The binder covers a patch of β-strands and adjoining loops on an outer membrane protein beta-barrel domain-containing protein from Microbulbifer. The patch offers nonpolar side chains to pack against, backbone groups for hydrogen bonding and charged loop residues. The binder is a nanobody, numbered sequentially along its chain rather than by an antibody scheme. All structures and binding effects described here are computed, and none is measured.

Target sequence: MKLLRFAIPLLTAVISMPSFANQNGVGLGLAYDLGVGVTAQFRGTSIFVNSDAIAVDMRLQNFRNDRGTAYVYIDAGGFYEDGGRDSYNDKAGVRLPIGLSFGIAPSVQAYVQAVPNFAFSDNENQEGFGVDGALGLRLRF

Starting nanobody: QVQLQESGGGLVQAGGSLRLSCAASGSISGFYQWTWYRQAPGKQREWVATMGVFGLANYASSVEGRFTLSRDNAKNTVYLQMNSLKPEDTAVYYCNLETFIDEYWGQGTQVTVSS

Backbone model:
């Protein structure tokens, strides 16, 4: 209840705020997603990668402000996460990121997302539905 | 490759209505978004409306409540119903289709709203 009370006003405020940059061009940056790593975005596609994981997401829906500098969005994608020494703890699956993206400085955009997902693994303790979080910063050029 | 063709533009009196169409020909693959933009003479291109994969539309504040974006998936076509038209709606209207890594534009259709 408390998180919902603040989430709606926060989302409204973020969409209404003047933003410094839009999401045109190629975005490259840093993120915490499936761990700390690198993020890239071009058109409707975004990628996350680090030494242990990769994710690829495709934009399904967004709601933007007039200037195109802030978005509420829904993506869909897949991921793979290396579990270590053997493939028993490896995970792969699908995900449905839901998030906010907005400019914080010229050519700099921040994002935060909740990531409902479904994982497949040989380790049954790692299979099934989950909700993760991710956030990051991208430079646009 | 995909080709977009806009139609339905023309001359209309203020307060009138027009329905723009944008038909895609060729093979559409992957996930995609439909967007209408407009550009008046001597002005920068302006976003009008966007519809995502779920068929939900989002509108610029200047057209909210007057314009309605819809689609017919069987025909690979989107429609922009423009009601209560004003002289400031006069522009060339462009259809845009964005996919994973590709973007397609129509050639534009002129809408002129006279007093």
């Amino acid at each position: 209840m408390k998180l919902l009370r603040f989430a709606i006003p926060l989302l409204t405020a973020v969409i209404s705020m003047p933003s410094f940059a839009n999401q045109n061009g190629v975005g490259l940056g840093l993120a915490y997603d499936l761990g700390v790593g690198v993020t890239a975005q071009f058109r409707g596609t975004s990628i996350f990668v680090n030494s242990d994981a990769i994710a690829v997401d495709m934009r399904l829906q967004n709601f933007r402000n007039d200037r195109g500098t802030a978005y509420v969005y829904i993506d869909a994608g897949g991921f793979y996460e290396d579990g270590g020494r053997d493939s028993y703890n490896d995970k792969a699956g699908v995900r449905l990121p839901i998030g906010l993206s907005f400019g914080i400085a010229p050519s700099v955009q921040a994002y935060v997302q909740a990531v409902p997902n479904f994982a497949f693994s040989d380790n049954e303790n790692q299979e099934g539905f989950g909700v993760d979080g991710a956030l990051g910063l991208r430079l646009r050029f | 490759q995909v080709q977009l063709q806009e139609s339905g533009g023309g001359l209309v009196q203020a307060g009138g209505s027009l329905r723009l169409s944008c038909a895609a020909s060729g093979s559409i693959s992957g996930f995609y978004q439909w967007t209408w933009y407009r550009q008046a003479p001597g002005k920068q291109r302006e976003w009008v409306a966007t519809m995502g994969v779920f068929g939900l539309a989002n509108y610029a504040s200047s057209v909210e409540g007057r314009f309605t974006l819809s689609r017919d998936n069987a025909k690979n076509t989107v429609y922009l119903q423009m009601n209560s038209l004003k002289p400031e709606d006069t522009a060339v209207y462009y259809c845009n289709l964005e996919t994973f890594i590709d973007e397609y534009w129509g050639q534009g259709t002129q809408v002129t709203v006279s007093s």

At the start, the nanobody's CDR1 meets target M58, L60 and N62, while CDR2 runs along L60 to R64 and reaches I74. CDR3 contacts F42 to T45 and M58, and framework residues meet R64 and D66. Every mutation is in the binder, and each variant is compared with the incumbent, the best design so far.

## Variant 1: Q33I/F54L

Q33 in CDR1 hydrogen-bonds to target N62, and F54 in CDR2 packs on target L60, Q61 and I74. The variant ranks about level with the starting design, which remains the incumbent. I33 exchanges the hydrogen bond for packing on target R59, while the smaller L54 keeps only Q61. Either both changes are mild or their effects offset each other.

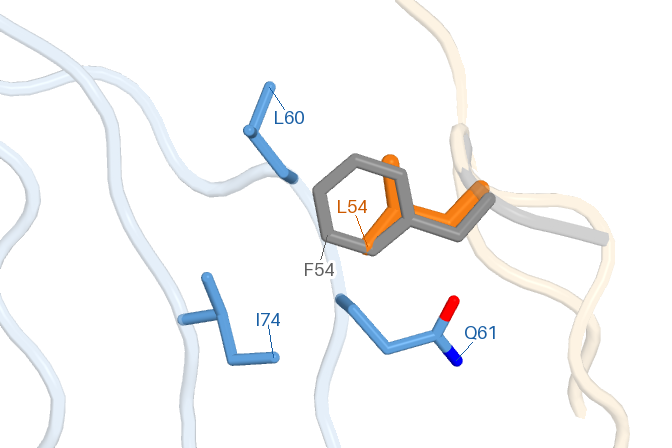
F54L beside target L60, Q61 and I74, with the old side chain gray, the new one orange and target residues blue. Throughout, dashed lines are the polar contacts of just the one model drawn; the text goes by what most predictions agree on, which may be fewer bonds.

## Variant 2: G52A/L56W/E98S

In CDR2, G52 grazes target L60 and Q61, and L56 packs on F63 while making a backbone hydrogen bond to Q61. E98 in CDR3 forms a salt bridge with target R43. The variant ranks far lower, and no reliable pose emerges. Crowding in CDR2 and loss of the charge pair are both plausible causes.

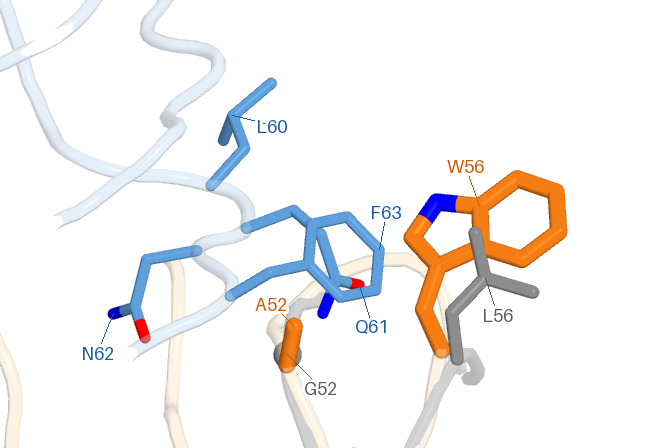
L56W and G52A overlaid on the incumbent's pose, near target L60 to F63.

## Variant 3: F31L/G52R/N58Y

Alongside G52, this changes F31 in CDR1, which packs on target M58 and L60, and N58 in CDR2, which lies against target F63 and hydrogen-bonds to the R64 backbone. The calculation strongly disfavors the result and cannot place the binder confidently. Arginine may not fit where glycine sat, though the smaller leucine or the loss of the asparagine amide could also contribute.

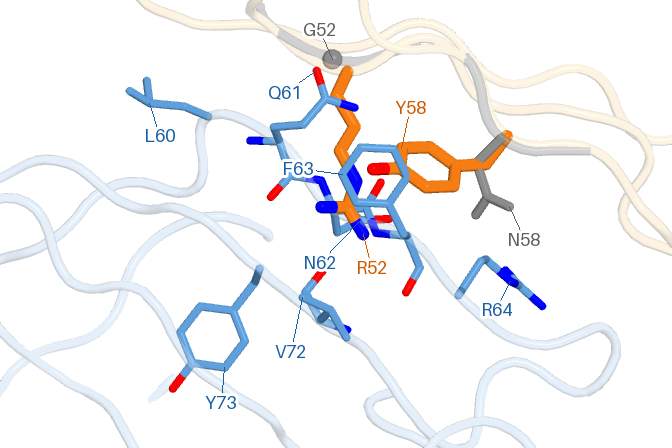
N58Y and G52R overlaid on the incumbent's pose, near target L60 to R64, V72 and Y73.

## Variant 4: F54H/E103Q

F54 rests on target L60, Q61 and I74, and E103 in CDR3 forms a salt bridge with target R43. Together the mutations are predicted to weaken binding greatly, leaving the pose uncertain. Both roughly preserve shape but alter chemistry: histidine brings polarity to a largely nonpolar spot, and glutamine lacks the charge that complements arginine.

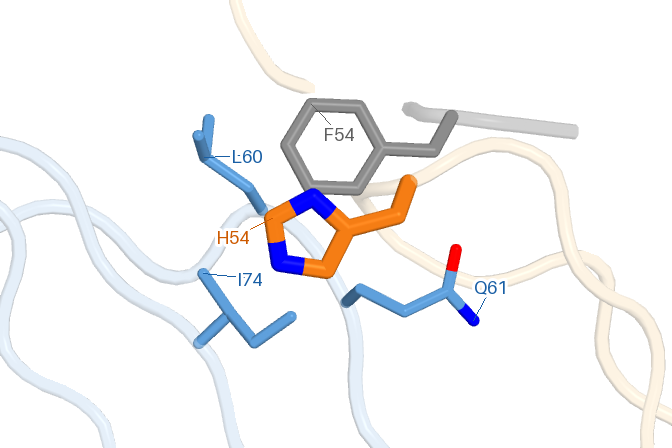
F54H overlaid on the incumbent's pose, beside target L60, Q61 and I74.

## Variant 5: F54A/L56D/D102Y

F54 and L56 supply CDR2's packing on target I74 and F63, respectively, whereas D102 in CDR3 only brushes target R43. This variant underperforms badly in silico, with no dependable binding mode. Alanine removes the ring and aspartate puts a charge beside an aromatic side chain, so lost hydrophobic contact is a likely explanation.

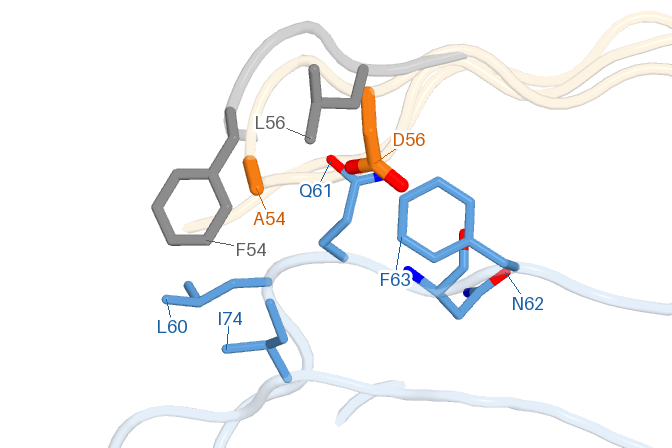
F54A and L56D overlaid on the incumbent's pose, near target L60 to F63 and I74.

## Variant 6: Q33T/G52H

Q33 bonds to target N62, and G52 lies at the edge of target L60 and Q61. The pair ranks much lower and yields no trustworthy pose. Because variant 1 gives up the Q33 hydrogen bond without a net penalty, suspicion falls more on placing a ring at position 52.

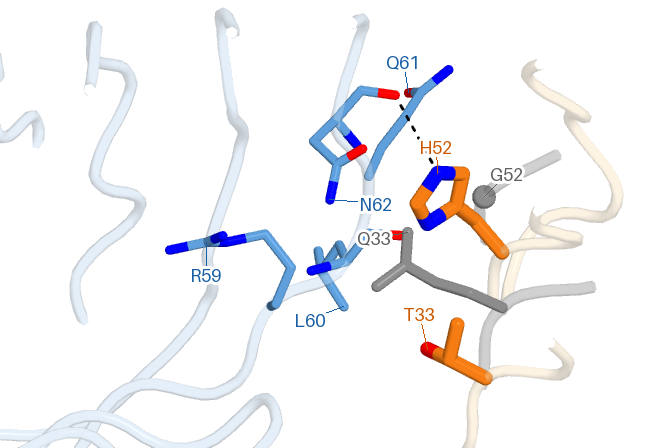
G52H and Q33T near target R59 to N62.

## Variant 7: F54L/G55S/A57Y

All of these sit in CDR2, where F54 packs on target L60, Q61 and I74, G55 skims Q61, and A57 skims F63. Predicted binding is sharply diminished. Yet L54 still packs on L60 and Q61, and S55 and Y57 remain peripheral, so the contacts do not explain the size of the drop. Leucine is tolerated in variant 1, which points tentatively to the other mutations.

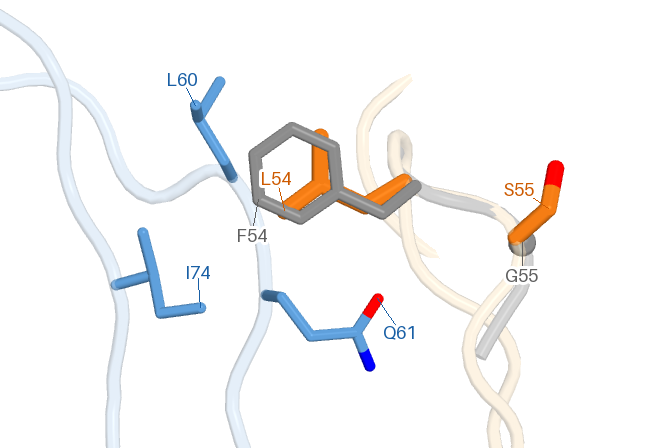
F54L and G55S beside target L60, Q61 and I74.

## Variant 8: E98Y/T99Q/D102H

In CDR3, E98 packs and pairs with target R43, T99 lightly touches R43 and G44, and D102 brushes R43. The variant is heavily disfavored by the calculation. The pose shifts, and none of the new residues holds a consistent target contact. Removing acidic side chains near the arginine may release this end of the interface.

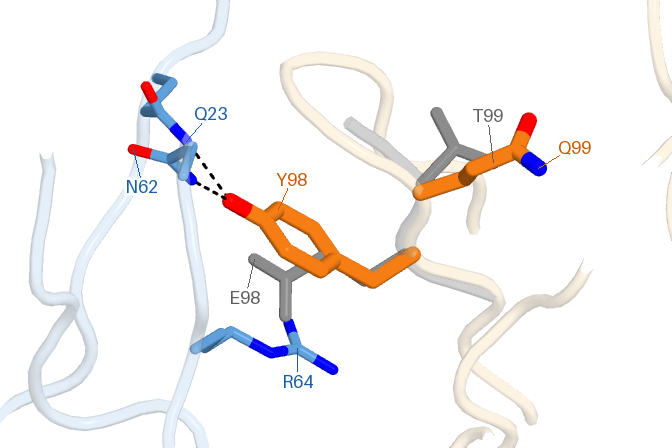
E98Y and T99Q near target Q23, N62 and R64, with the incumbent overlaid on the variant's pose.

## Variant 9: G55D/F100S

G55 has only a glancing contact with target Q61. F100 in CDR3 makes backbone hydrogen bonds with target G44 and T45 and packs on M58. The ranking is essentially unchanged, and the starting design stays the incumbent. D55 remains peripheral and S100 keeps the same contacts, suggesting that position 100 works largely through its backbone and needs no aromatic ring.

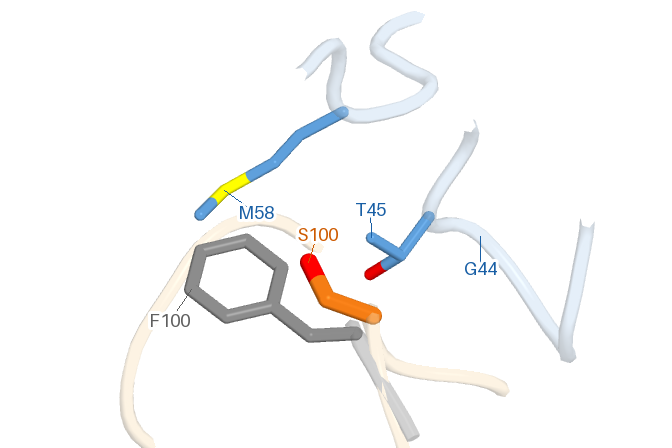
F100S beside target G44, T45 and M58.

## Variant 10: G52I/F54N/F100L

G52 and F54 both face target L60 and Q61, with F54 also reaching I74, while F100 meets G44, T45 and M58. The variant ranks far below the incumbent and has no well-defined pose. Since position 100 can do without its ring, the likelier culprits are a branched side chain at 52 and a polar one at 54.

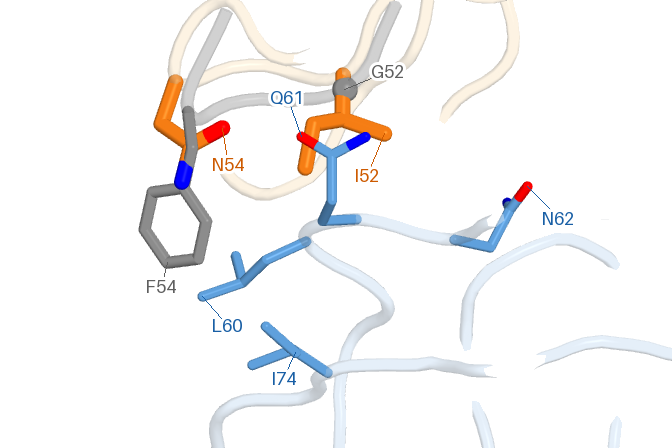
F54N and G52I overlaid on the incumbent's pose, near target L60, Q61, N62 and I74.

## Variant 11: L56Y/N58D/F100D

Binder L56 and N58 both pack on target F63 and hydrogen-bond to Q61 and R64, respectively, and F100 lies on target M58. The mutations are predicted to weaken binding severely, and the placement becomes unreliable. Aspartate at 58 cannot donate a side-chain hydrogen bond as asparagine can, and both new charges would sit beside nonpolar residues. The bulk of tyrosine may add to the problem.

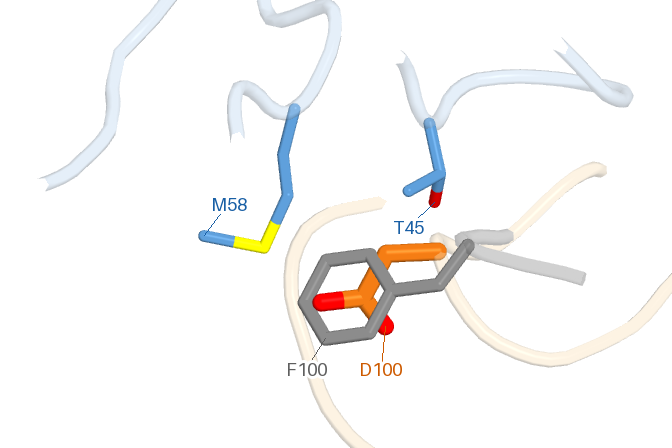
F100D overlaid on the incumbent's pose, beside target T45 and M58.

## Variant 12: Q33I/F100P

Q33 bonds to target N62, while F100 engages G44 and T45 through its backbone and packs on M58. This variant outperforms the starting design in silico and becomes the incumbent, carrying both mutations forward.

I33 packs on target R59 and L60. P100 retains the old contacts and adds backbone-to-backbone bonding with T45, and neighboring T99 gains a backbone bond with G44. Proline restricts backbone rotation and may hold CDR3 in a shape suited to this pairing, although neither mutation is tested alone.

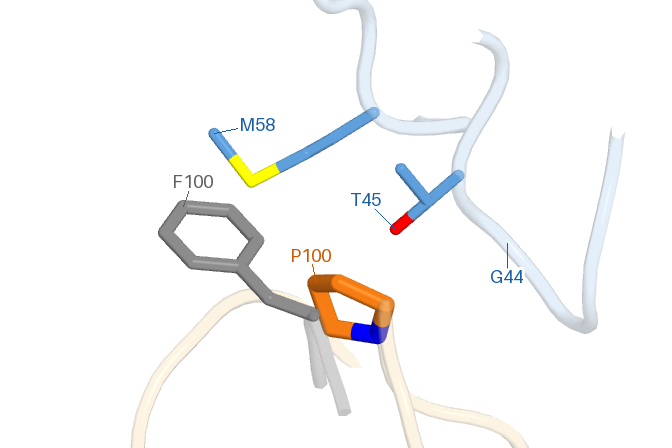
F100P beside target G44, T45 and M58.

## Variant 13: G55N/P100L

G55 grazes target Q61, and P100 pairs with the backbone of G44 and T45 while packing on M58. The variant ranks lower than the new incumbent. N55 stays peripheral. L100 keeps M58 and a hydrogen bond to T45, but the backbone-to-backbone pairing disappears, including that of T99. Binder W47 and E98 also lose packing on target N65 and R43, respectively. This fits the idea that proline organizes the loop, though G55N may share the blame.

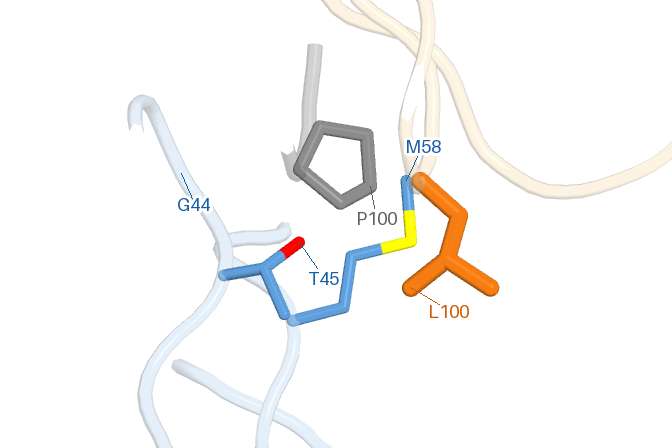
P100L beside target G44, T45 and M58.

## Variant 14: F54L/T99L/I101L

F54 packs on target L60, Q61 and I74. In CDR3, T99 bonds to the G44 backbone, and I101 now only brushes F42, R43 and T45. The combination is predicted to strengthen binding, and all three leucines pass into the new incumbent.

L54 packs on Q61 and I74, while L99 and L101 keep their predecessors' contacts. Elsewhere, binder F31 gains packing on target A76, I33 packs on Q61, and G52 makes a backbone hydrogen bond to Q61. The binder may be settling more snugly against the strands, but F54L also appears in variants 1 and 7 without a gain, so it cannot take sole credit.

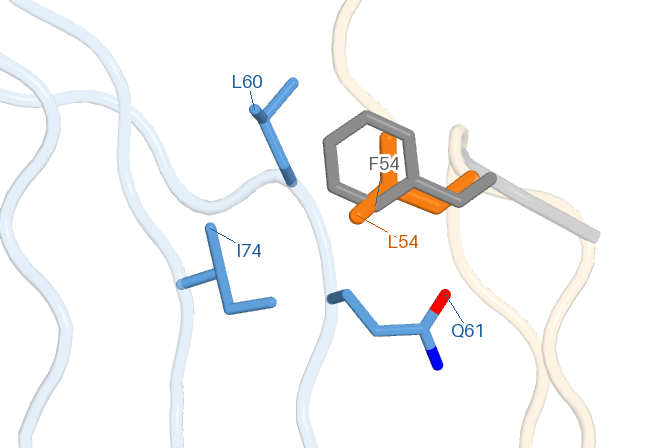
F54L beside target L60, Q61 and I74.

## Variant 15: L54N/D102E

L54 sits against target Q61 and I74, and D102 is at the fringe of R43. The calculation strongly disfavors this variant and finds no convincing pose. D102E preserves the charge at a marginal contact, so replacing leucine with a similarly sized polar residue is the more probable cause.

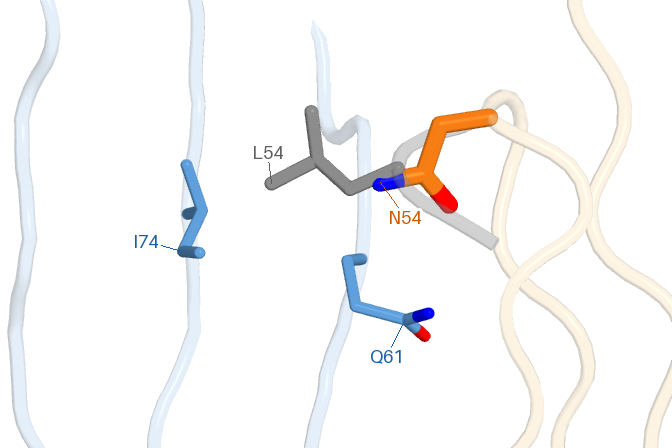
L54N beside target Q61 and I74.

## Variant 16: F31N/G52E

F31 packs on target M58, L60 and A76, and G52 hydrogen-bonds through its backbone to Q61. The variant falls far down the ranking, without a secure pose. Asparagine would cover the nonpolar patch poorly, and glutamate would add bulk and charge where the backbone approaches the target.

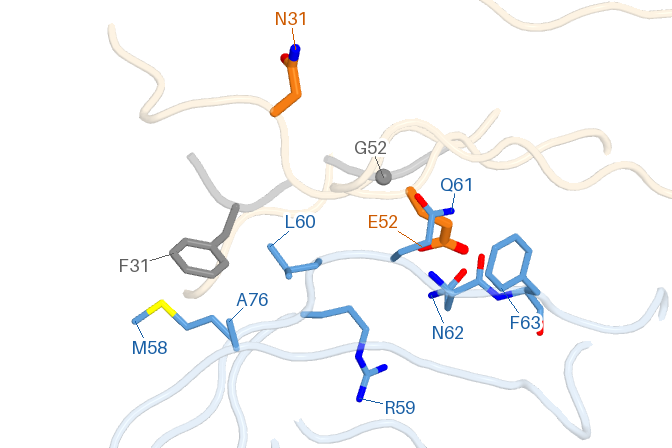
F31N and G52E overlaid on the incumbent's pose, near target M58 to F63 and A76.

## What the target asks of a binder

The best design is variant 14, which differs from the start by Q33I/F54L/T99L/F100P/I101L. It ranks higher than the start and has a confidently predicted interface.

Final nanobody: QVQLQESGGGLVQAGGSLRLSCAASGSISGFYIWTWYRQAPGKQREWVATMGVLGLANYASSVEGRFTLSRDNAKNTVYLQMNSLKPEDTAVYYCNLELPLDEYWGQGTQVTVSS

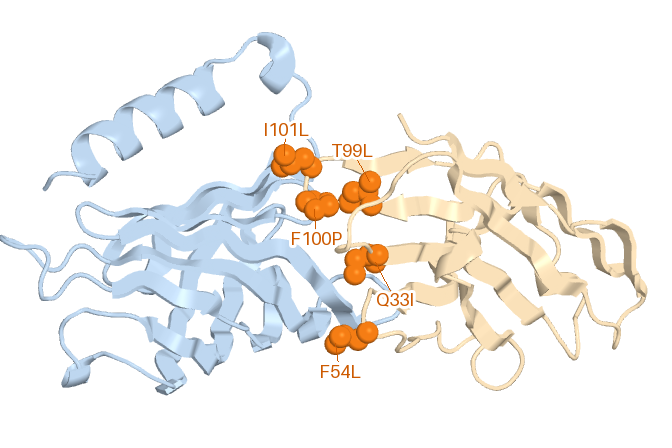
The final complex, with the target pale blue, the binder pale orange and side chains that differ from the start as orange spheres.

The predictions favor nonpolar packing along the target's strands: binder F31 on M58, L60 and A76, I33 on R59 and Q61, L54 on Q61 and I74, and L56 on F63. They also favor close backbone contact, with binder G52, V53 and L56 bonding to target L60 and Q61, and L99 and P100 pairing with G44 and T45. Proline at 100 features in both gains over the start.

At the target's loops, the calculations favor keeping acidic E98 and E103 near R43, with E103 supplying the final salt bridge. The amide of binder N58 bonds to the R64 backbone, and framework W47 and S61, never varied, hold the R64 to D66 region.

The predictions argue against any side chain at 52, polar or very small residues at 54, bulky aromatics or charge at 56, a polar residue at 31, and removing the acids near R43. Because every variant combines mutations, these preferences are inferences from recurring patterns.